Client: The target is a bacterial AMP-binding enzyme C-terminal domain-containing protein, with this sequence: MFNAHPDVKRTALVGVGREPVLCVEKEPGTKSTKEELTKELLALGARHEHTRRVKTVLFHPSFPVDIRHNAKIVREKLAVWAAQRLA

The starting binder is: SRRELRRALINAFDDFLLAVHEMKRMATSPKEVKKGLKEIRKYFKKIKKLKKKVPLEEPFKNELRDAIELLRKILEKFGVGSEFSEFENILN

The two are predicted to dock like this:
């Protein structure tokens, strides 16, 4: 859903405490500001019950991935990273 | 307040990280590297100013170290290594 946005390379939803936090890797070379993209992603999330609680968007420079598992996103590392920013 | 200054420092640091990684992905020439340095310098100046008021602690200090080394490698790759000196002492 969030990954459909043309300025988004990838996203992952992680928990920090009891809050869902959307982590975003922006597509390189795109012109959207972090503020514009945040507004659009929060509006998109608000359209659906399962993502309506998402109120926080953070921008990660390059998601941690596990090359042994076809570059799958390492959600545990993202959650720790997000917690450090929100502390 | 100290809490507000700490958040401003983290925000400037995250913007610096994003700018360095954007350069890594997008730059194909020395001209593009020099152009990307304008934005990187903007955020670096903010980090320098805020760092005087609030300490940069781990894990952010280690992340900054890694980003500076990445920046060094990019600048050397494109023959723009002479532009690196302003970033050398941030961690001292």
């Amino acid at each position: 859903m969030f990954n459909a946005h043309p300025d988004v390379k990838r996203t992952a939803l992680v928990g920090v405490g009891r809050e869902p936090v959307l982590c975003v890797e922006k597509e390189p070379g795109t012109k959207s500001t972090k503020e514009e993209l945040t507004k659009e992603l929060l509006a998109l999330g608000a359209r659906h019950e399962h993502t309506r609680r998402v109120k926080t968007v953070l921008f990660h420079p390059s998601f941690p991935v596990d090359i042994r598992h076809n570059a799958k996103i390492v959600r545990e590392k993202l959650a720790v990273w997000a917690a450090q920013r929100l502390a | 307040s100290r809490r507000e200054l700490r958040r401003a420092l983290i925000n400037a640091f995250d913007d610096f990280l994003l700018a360095v990684h954007e350069m890594k992905r997008m730059a194909t020439s020395p001209k593009e590297v020099k152009k990307g340095l304008k934005e990187i310098r903007k955020y670096f100046k903010k980090i320098k100013k805020l760092k005087k008021k609030v300490p940069l602690e781990e894990p952010f200090k280690n992340e900054l170290r890694d980003a500076i080394e990445l920046l060094r490698k990019i600048l050397e790759k494109f023959g723009v290594g002479s532009e690196f000196s302003e970033f050398e002492n941030i961690l001292n």

Consultant: All structures and binding effects discussed here are computed predictions, not laboratory measurements.

Client: The first candidate swaps the binder's D14N and E63K. How does it fare?

Consultant: It comes out far behind in the prediction. D14 in helix 1 and E63 in helix 3 both form salt bridges with target R85. Neutralizing one and reversing the other probably undoes that attraction, and no reliable pose emerges.

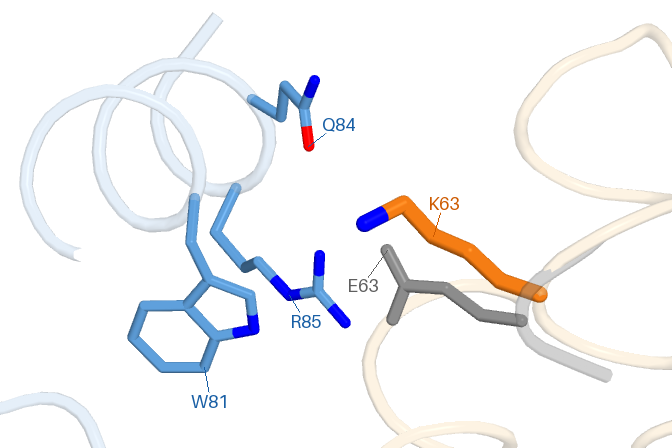
E63K overlaid on the earlier pose near target W81, Q84 and R85, with the old side chain gray, the new one orange and target residues blue. Here and below, any dashes link polar atoms that lie close in one sampled model; the text goes by what most predictions agree on, which may be fewer bonds.

Client: What about D15M with E22I?

Consultant: A large predicted loss. In helix 1, D15 pairs with target K34, while E22 rests against target P28 and hydrogen-bonds to the G29 backbone. Hydrophobic side chains cannot make those polar links, and the binder's placement becomes uncertain.

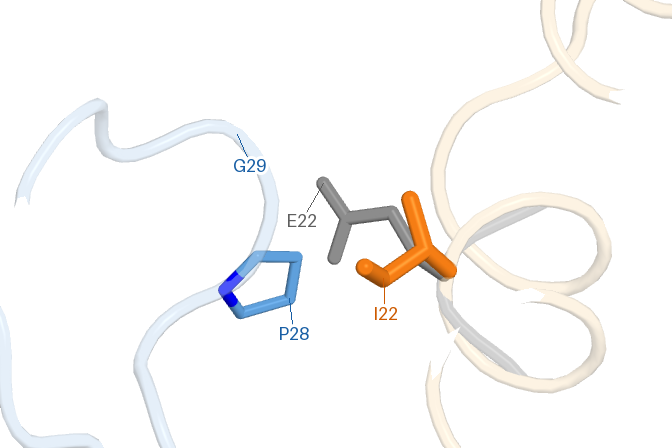
E22I overlaid on the earlier pose beside target P28 and G29.

Client: And M26I with E63A?

Consultant: The calculation strongly disfavors it. M26, in helix 1, lies against target P28 and G29, and alanine cannot replace E63's salt bridge to target R85. With no dependable pose, this candidate alone cannot apportion the blame.

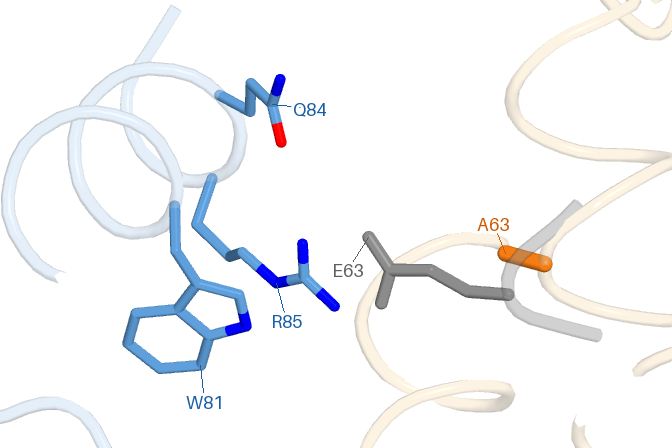
E63A overlaid on the earlier pose near target W81, Q84 and R85.

Client: How do H21V and E22V do?

Consultant: They are predicted to destabilize the complex greatly, leaving no trustworthy pose. H21 normally leans on target P61. Valine is shorter, cannot supply E22's hydrogen bond and suits helices poorly, any of which could matter.

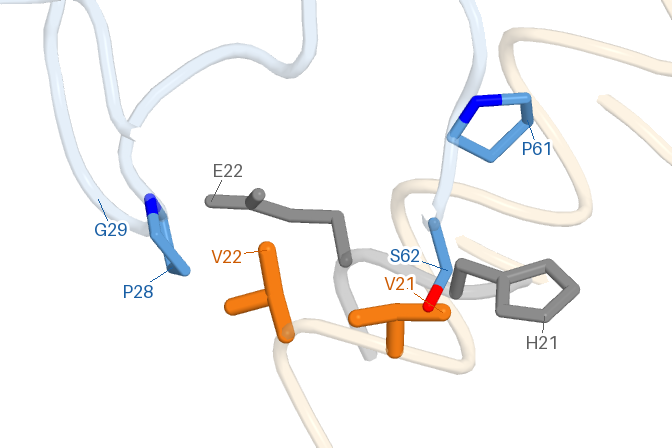
H21V and E22V with target P28, G29, P61 and S62.

Client: What happens with D15S and E63L?

Consultant: The candidate is predicted to bind much more weakly and finds no settled position. The swaps remove acidic partners of both target K34 and R85, a plausible cause.

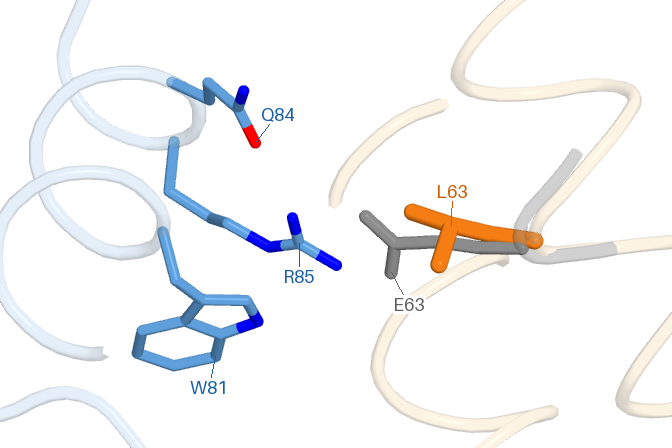
E63L overlaid on the earlier pose near target W81, Q84 and R85.

Client: Suppose we take D15E with E22W?

Consultant: That falls far behind in the prediction, without a convincing pose. Glutamate keeps the charge facing target K34 but reaches farther, while tryptophan brings bulk to the target's P28–G29 loop. Either change could be responsible.

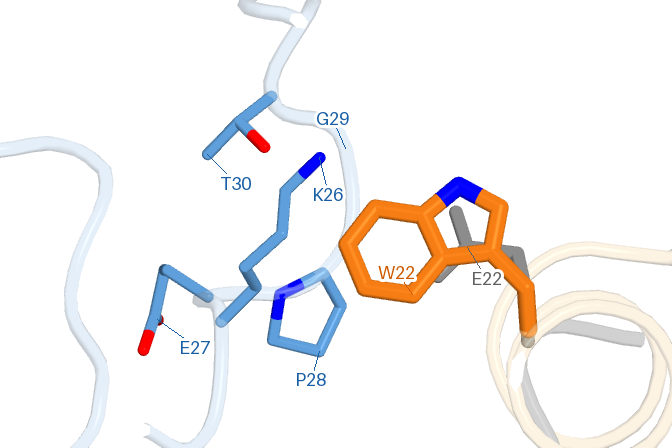
E22W beside target K26, E27, P28, G29 and T30.

Client: What of M26I with K51M?

Consultant: It comes out ahead in the prediction and becomes the current lead, carrying both swaps forward. The compact I26 keeps contact with target P28 but leaves G29. Position 51, in helix 2, has no steady target contact either way. Elsewhere, binder R6 gains a hydrogen bond to the target's A87 backbone, and L18 now packs against target K34. The helix may sit better, though neither swap can be credited alone.

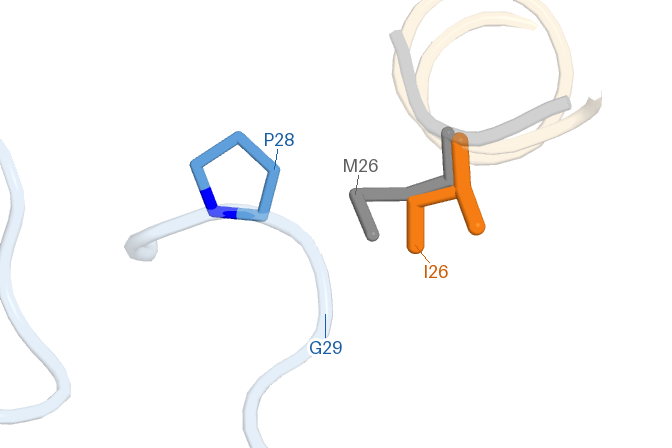
M26I beside target P28 and G29.

Client: How about L18D and R25K, both in helix 1?

Consultant: They are heavily disfavored against the current lead. L18 nestles against target K34, F59 and P61. Aspartate trades that packing for a salt bridge to K34, while binder D15 loses its own. K25 keeps most of arginine's contacts but drops the hydrogen bond to target S62. Putting a charge on a largely hydrophobic patch is the likelier problem.

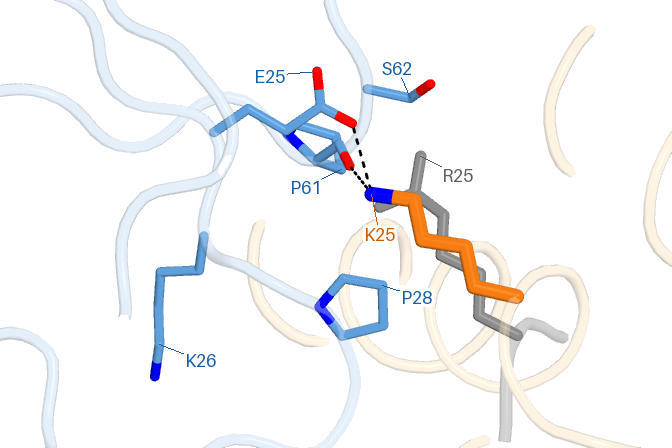
R25K among target E25, K26, P28, P61 and S62.

Client: And R6L with P59T?

Consultant: The predicted loss is large, and the pose is unresolved. Binder R6, in helix 1, hydrogen-bonds to the backbone of target Q84 and A87, which leucine's side chain cannot do. Binder P59, in helix 3, sits against Q84, so both swaps may disturb the grip on the target's C-terminal end.

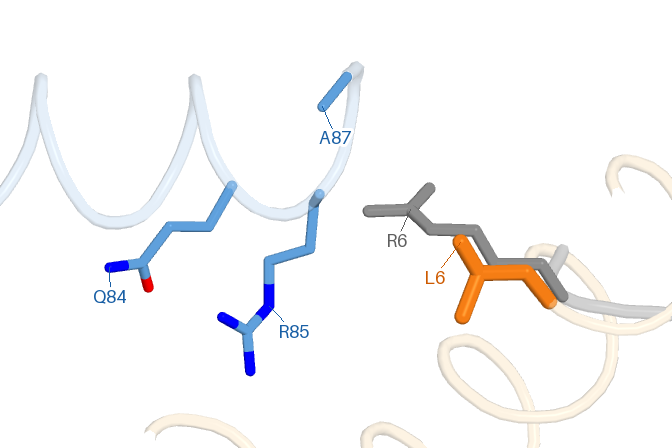
R6L overlaid on the earlier pose near target Q84, R85 and A87.

Client: Where do I10L and P59W land?

Consultant: Far behind the current lead in the prediction. Position 10, in helix 1, only grazes target Q84 and R85 with either side chain, and W59 still meets Q84. However, binder R6 loses its bond to target A87, and L18 loses target K34 and F59. The bulky tryptophan may shift the binder, and new contacts with target P61 and S62 apparently do not compensate.

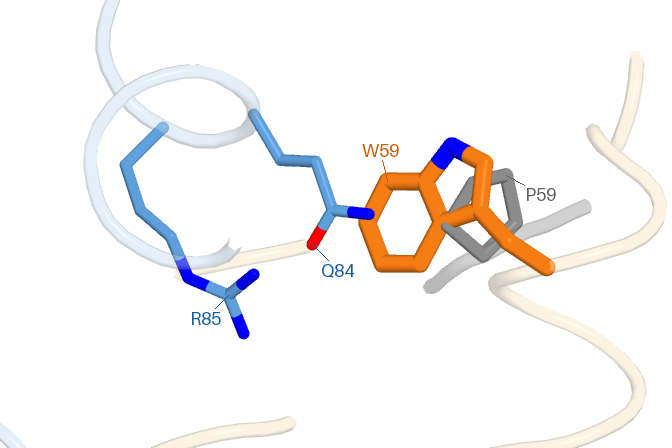
P59W beside target Q84 and R85.

Client: What does R7Q with E63K do?

Consultant: The prediction is about level, so the current lead stays. The pose changes, though. In helix 1, R7's hydrogen bond to the target's R85 backbone gives way to Q7 brushing target E40. K63 abandons R85, hydrogen-bonding to the backbone of target N3 and V8 and touching P6. The tie therefore does not show that the original site tolerates lysine there.

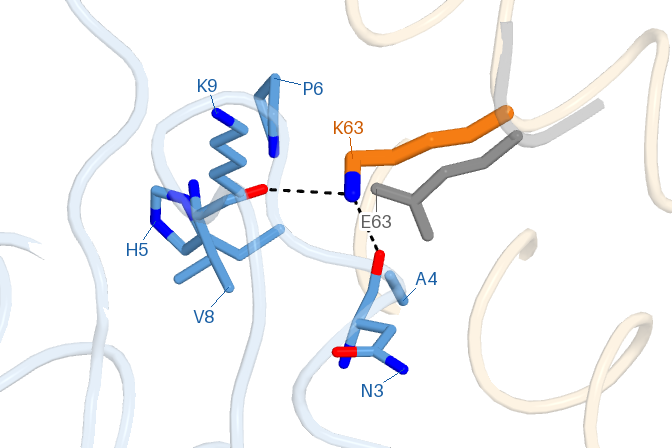
E63K, with the old binder overlaid on the new pose, near target N3, A4, H5, P6, V8 and K9.

Client: And E22Y with F60L?

Consultant: Much weaker binding is predicted. Y22 lies against target P28 and G29 but lacks glutamate's backbone hydrogen bond. In helix 3, F60 packs against target Q84 and R85, which the smaller leucine scarcely reaches. Binder L17 and I26 also lose their packing on target prolines. A new hydrogen bond from binder N11 to target K34 seems too little to offset this.

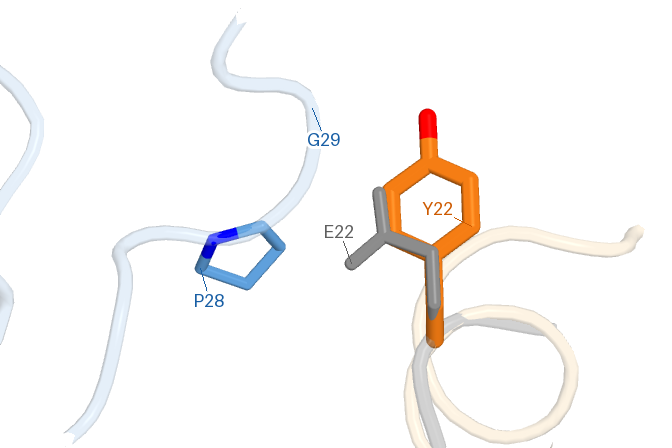
E22Y beside target P28 and G29.

Client: What about I10L with F60N?

Consultant: The calculation disfavors it sharply and gives no reliable pose. I10 makes only slight contact, so I suspect the loss of F60's broad ring against target Q84 and R85. However, I10L appears in both this loss and an earlier one, so it is not cleared.

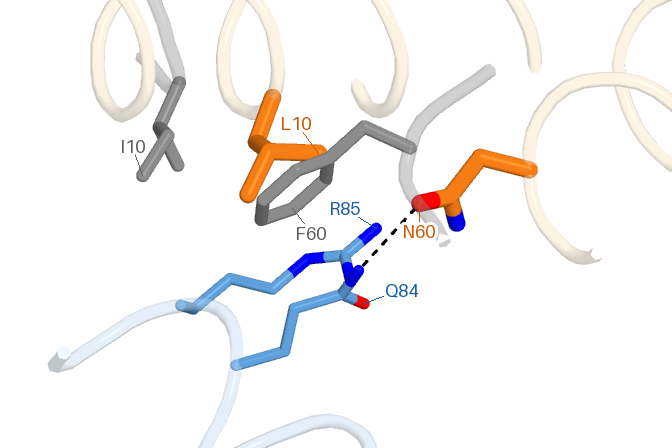
F60N and I10L near target Q84 and R85.

Client: How does L18P with E22K fare?

Consultant: It is predicted to destabilize the complex severely, with no clear placement. Proline probably distorts helix 1 where leucine meets target K34, F59 and P61. Lysine also reverses the charge of the residue bonded to the target's G29 backbone.

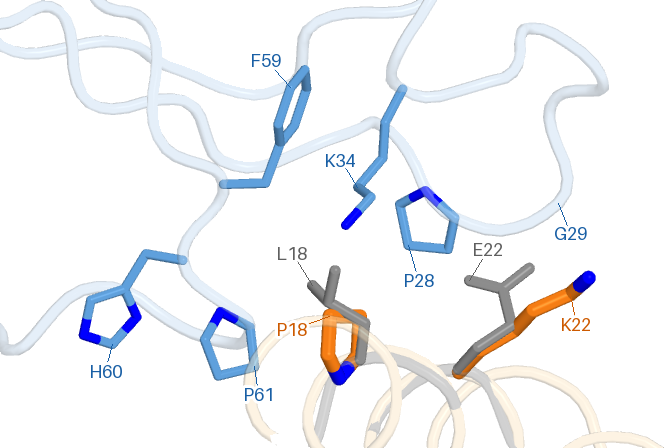
L18P and E22K overlaid on the earlier pose near target P28, G29, K34, F59, H60 and P61.

Client: And L17Q with L18I?

Consultant: A predicted loss. Q17 still touches target P61, as leucine does, but is more polar. I18 keeps target F59 and P61 yet misses K34, perhaps because it branches closer to the backbone. Binder P59 also slips off target Q84.

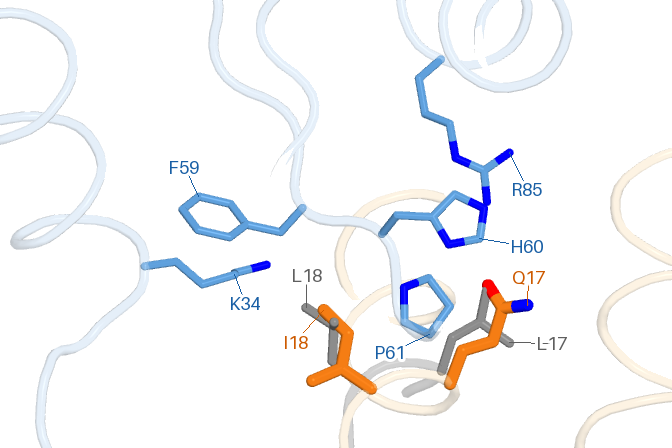
L17Q and L18I near target K34, F59, H60, P61 and R85.

Client: What happens with R25K and E39D?

Consultant: This candidate is predicted to bind more tightly, and both swaps join the current lead. K25 retains the salt bridge to target E25, the packing on P28 and the hydrogen bond to the P61 backbone. It gives up target S62 but no longer sits near the like-charged target K9, which may ease repulsion. Binder E22 also regains contact with P28. Position 39, in helix 2, makes no steady target contact before or after, though an indirect contribution is possible.

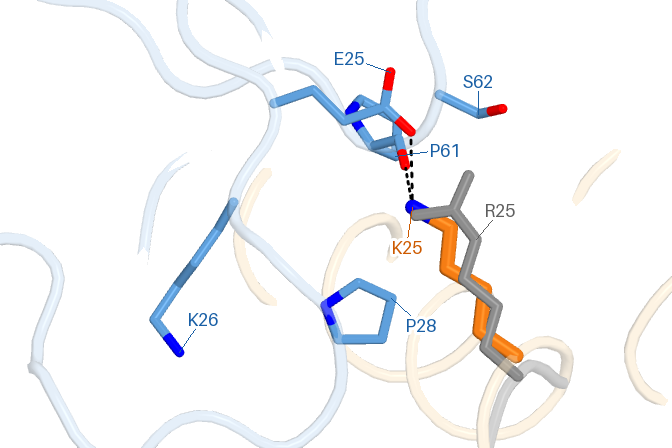
R25K with target E25, K26, P28, P61 and S62.

Client: And L18I with D66E?

Consultant: It comes out behind the current lead in the prediction. I18 again misses target K34, and binder K25 moves back near target K9. Position 66, in helix 3, has no lasting target contact with either acid, so the repeated loss points toward isoleucine fitting less well than leucine.

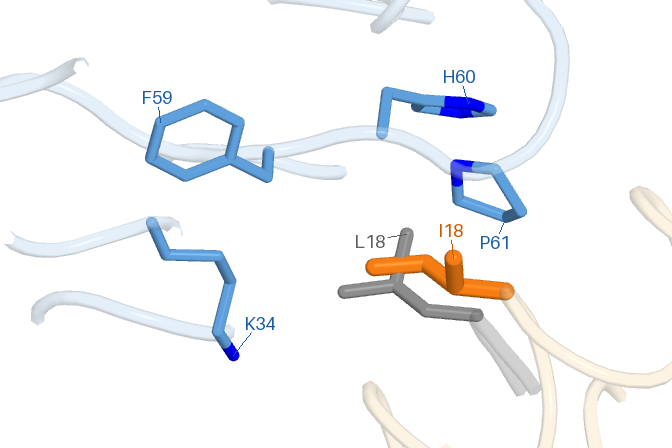
L18I near target K34, F59, H60 and P61.

Client: Which design is best overall?

Consultant: The one carrying R25K, M26I, E39D and K51M, a large predicted gain over the start, with a confidently modelled interface: SRRELRRALINAFDDFLLAVHEMKKIATSPKEVKKGLKDIRKYFKKIKKLMKKVPLEEPFKNELRDAIELLRKILEKFGVGSEFSEFENILN

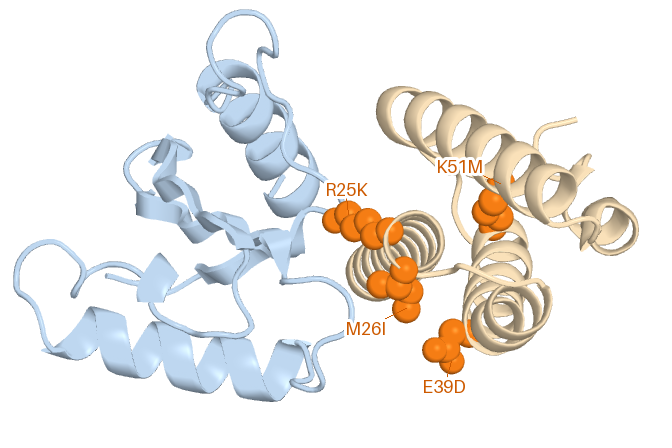
The whole final complex, with the target pale blue, the binder pale orange and side chains that differ from the start as orange spheres.

Client: So what does this target want from a binder?

Consultant: The predictions favor acids at binder 14 and 63 for target R85, and at 15 for target K34. They favor leucine at 18 against target K34, F59 and P61, with histidine at 21 beside it. Around the target's P28–G29 loop, they favor glutamate at 22, lysine at 25 reaching target E25, and isoleucine at 26. At the target's C-terminal end, arginines at binder 6 and 7 supply backbone hydrogen bonds, while proline at 59 and phenylalanine at 60 provide packing.

Because the swaps come in pairs, these individual preferences are inferences. The calculations argue against removing those acids, putting charge, proline or isoleucine at 18, enlarging 59 or shrinking 60.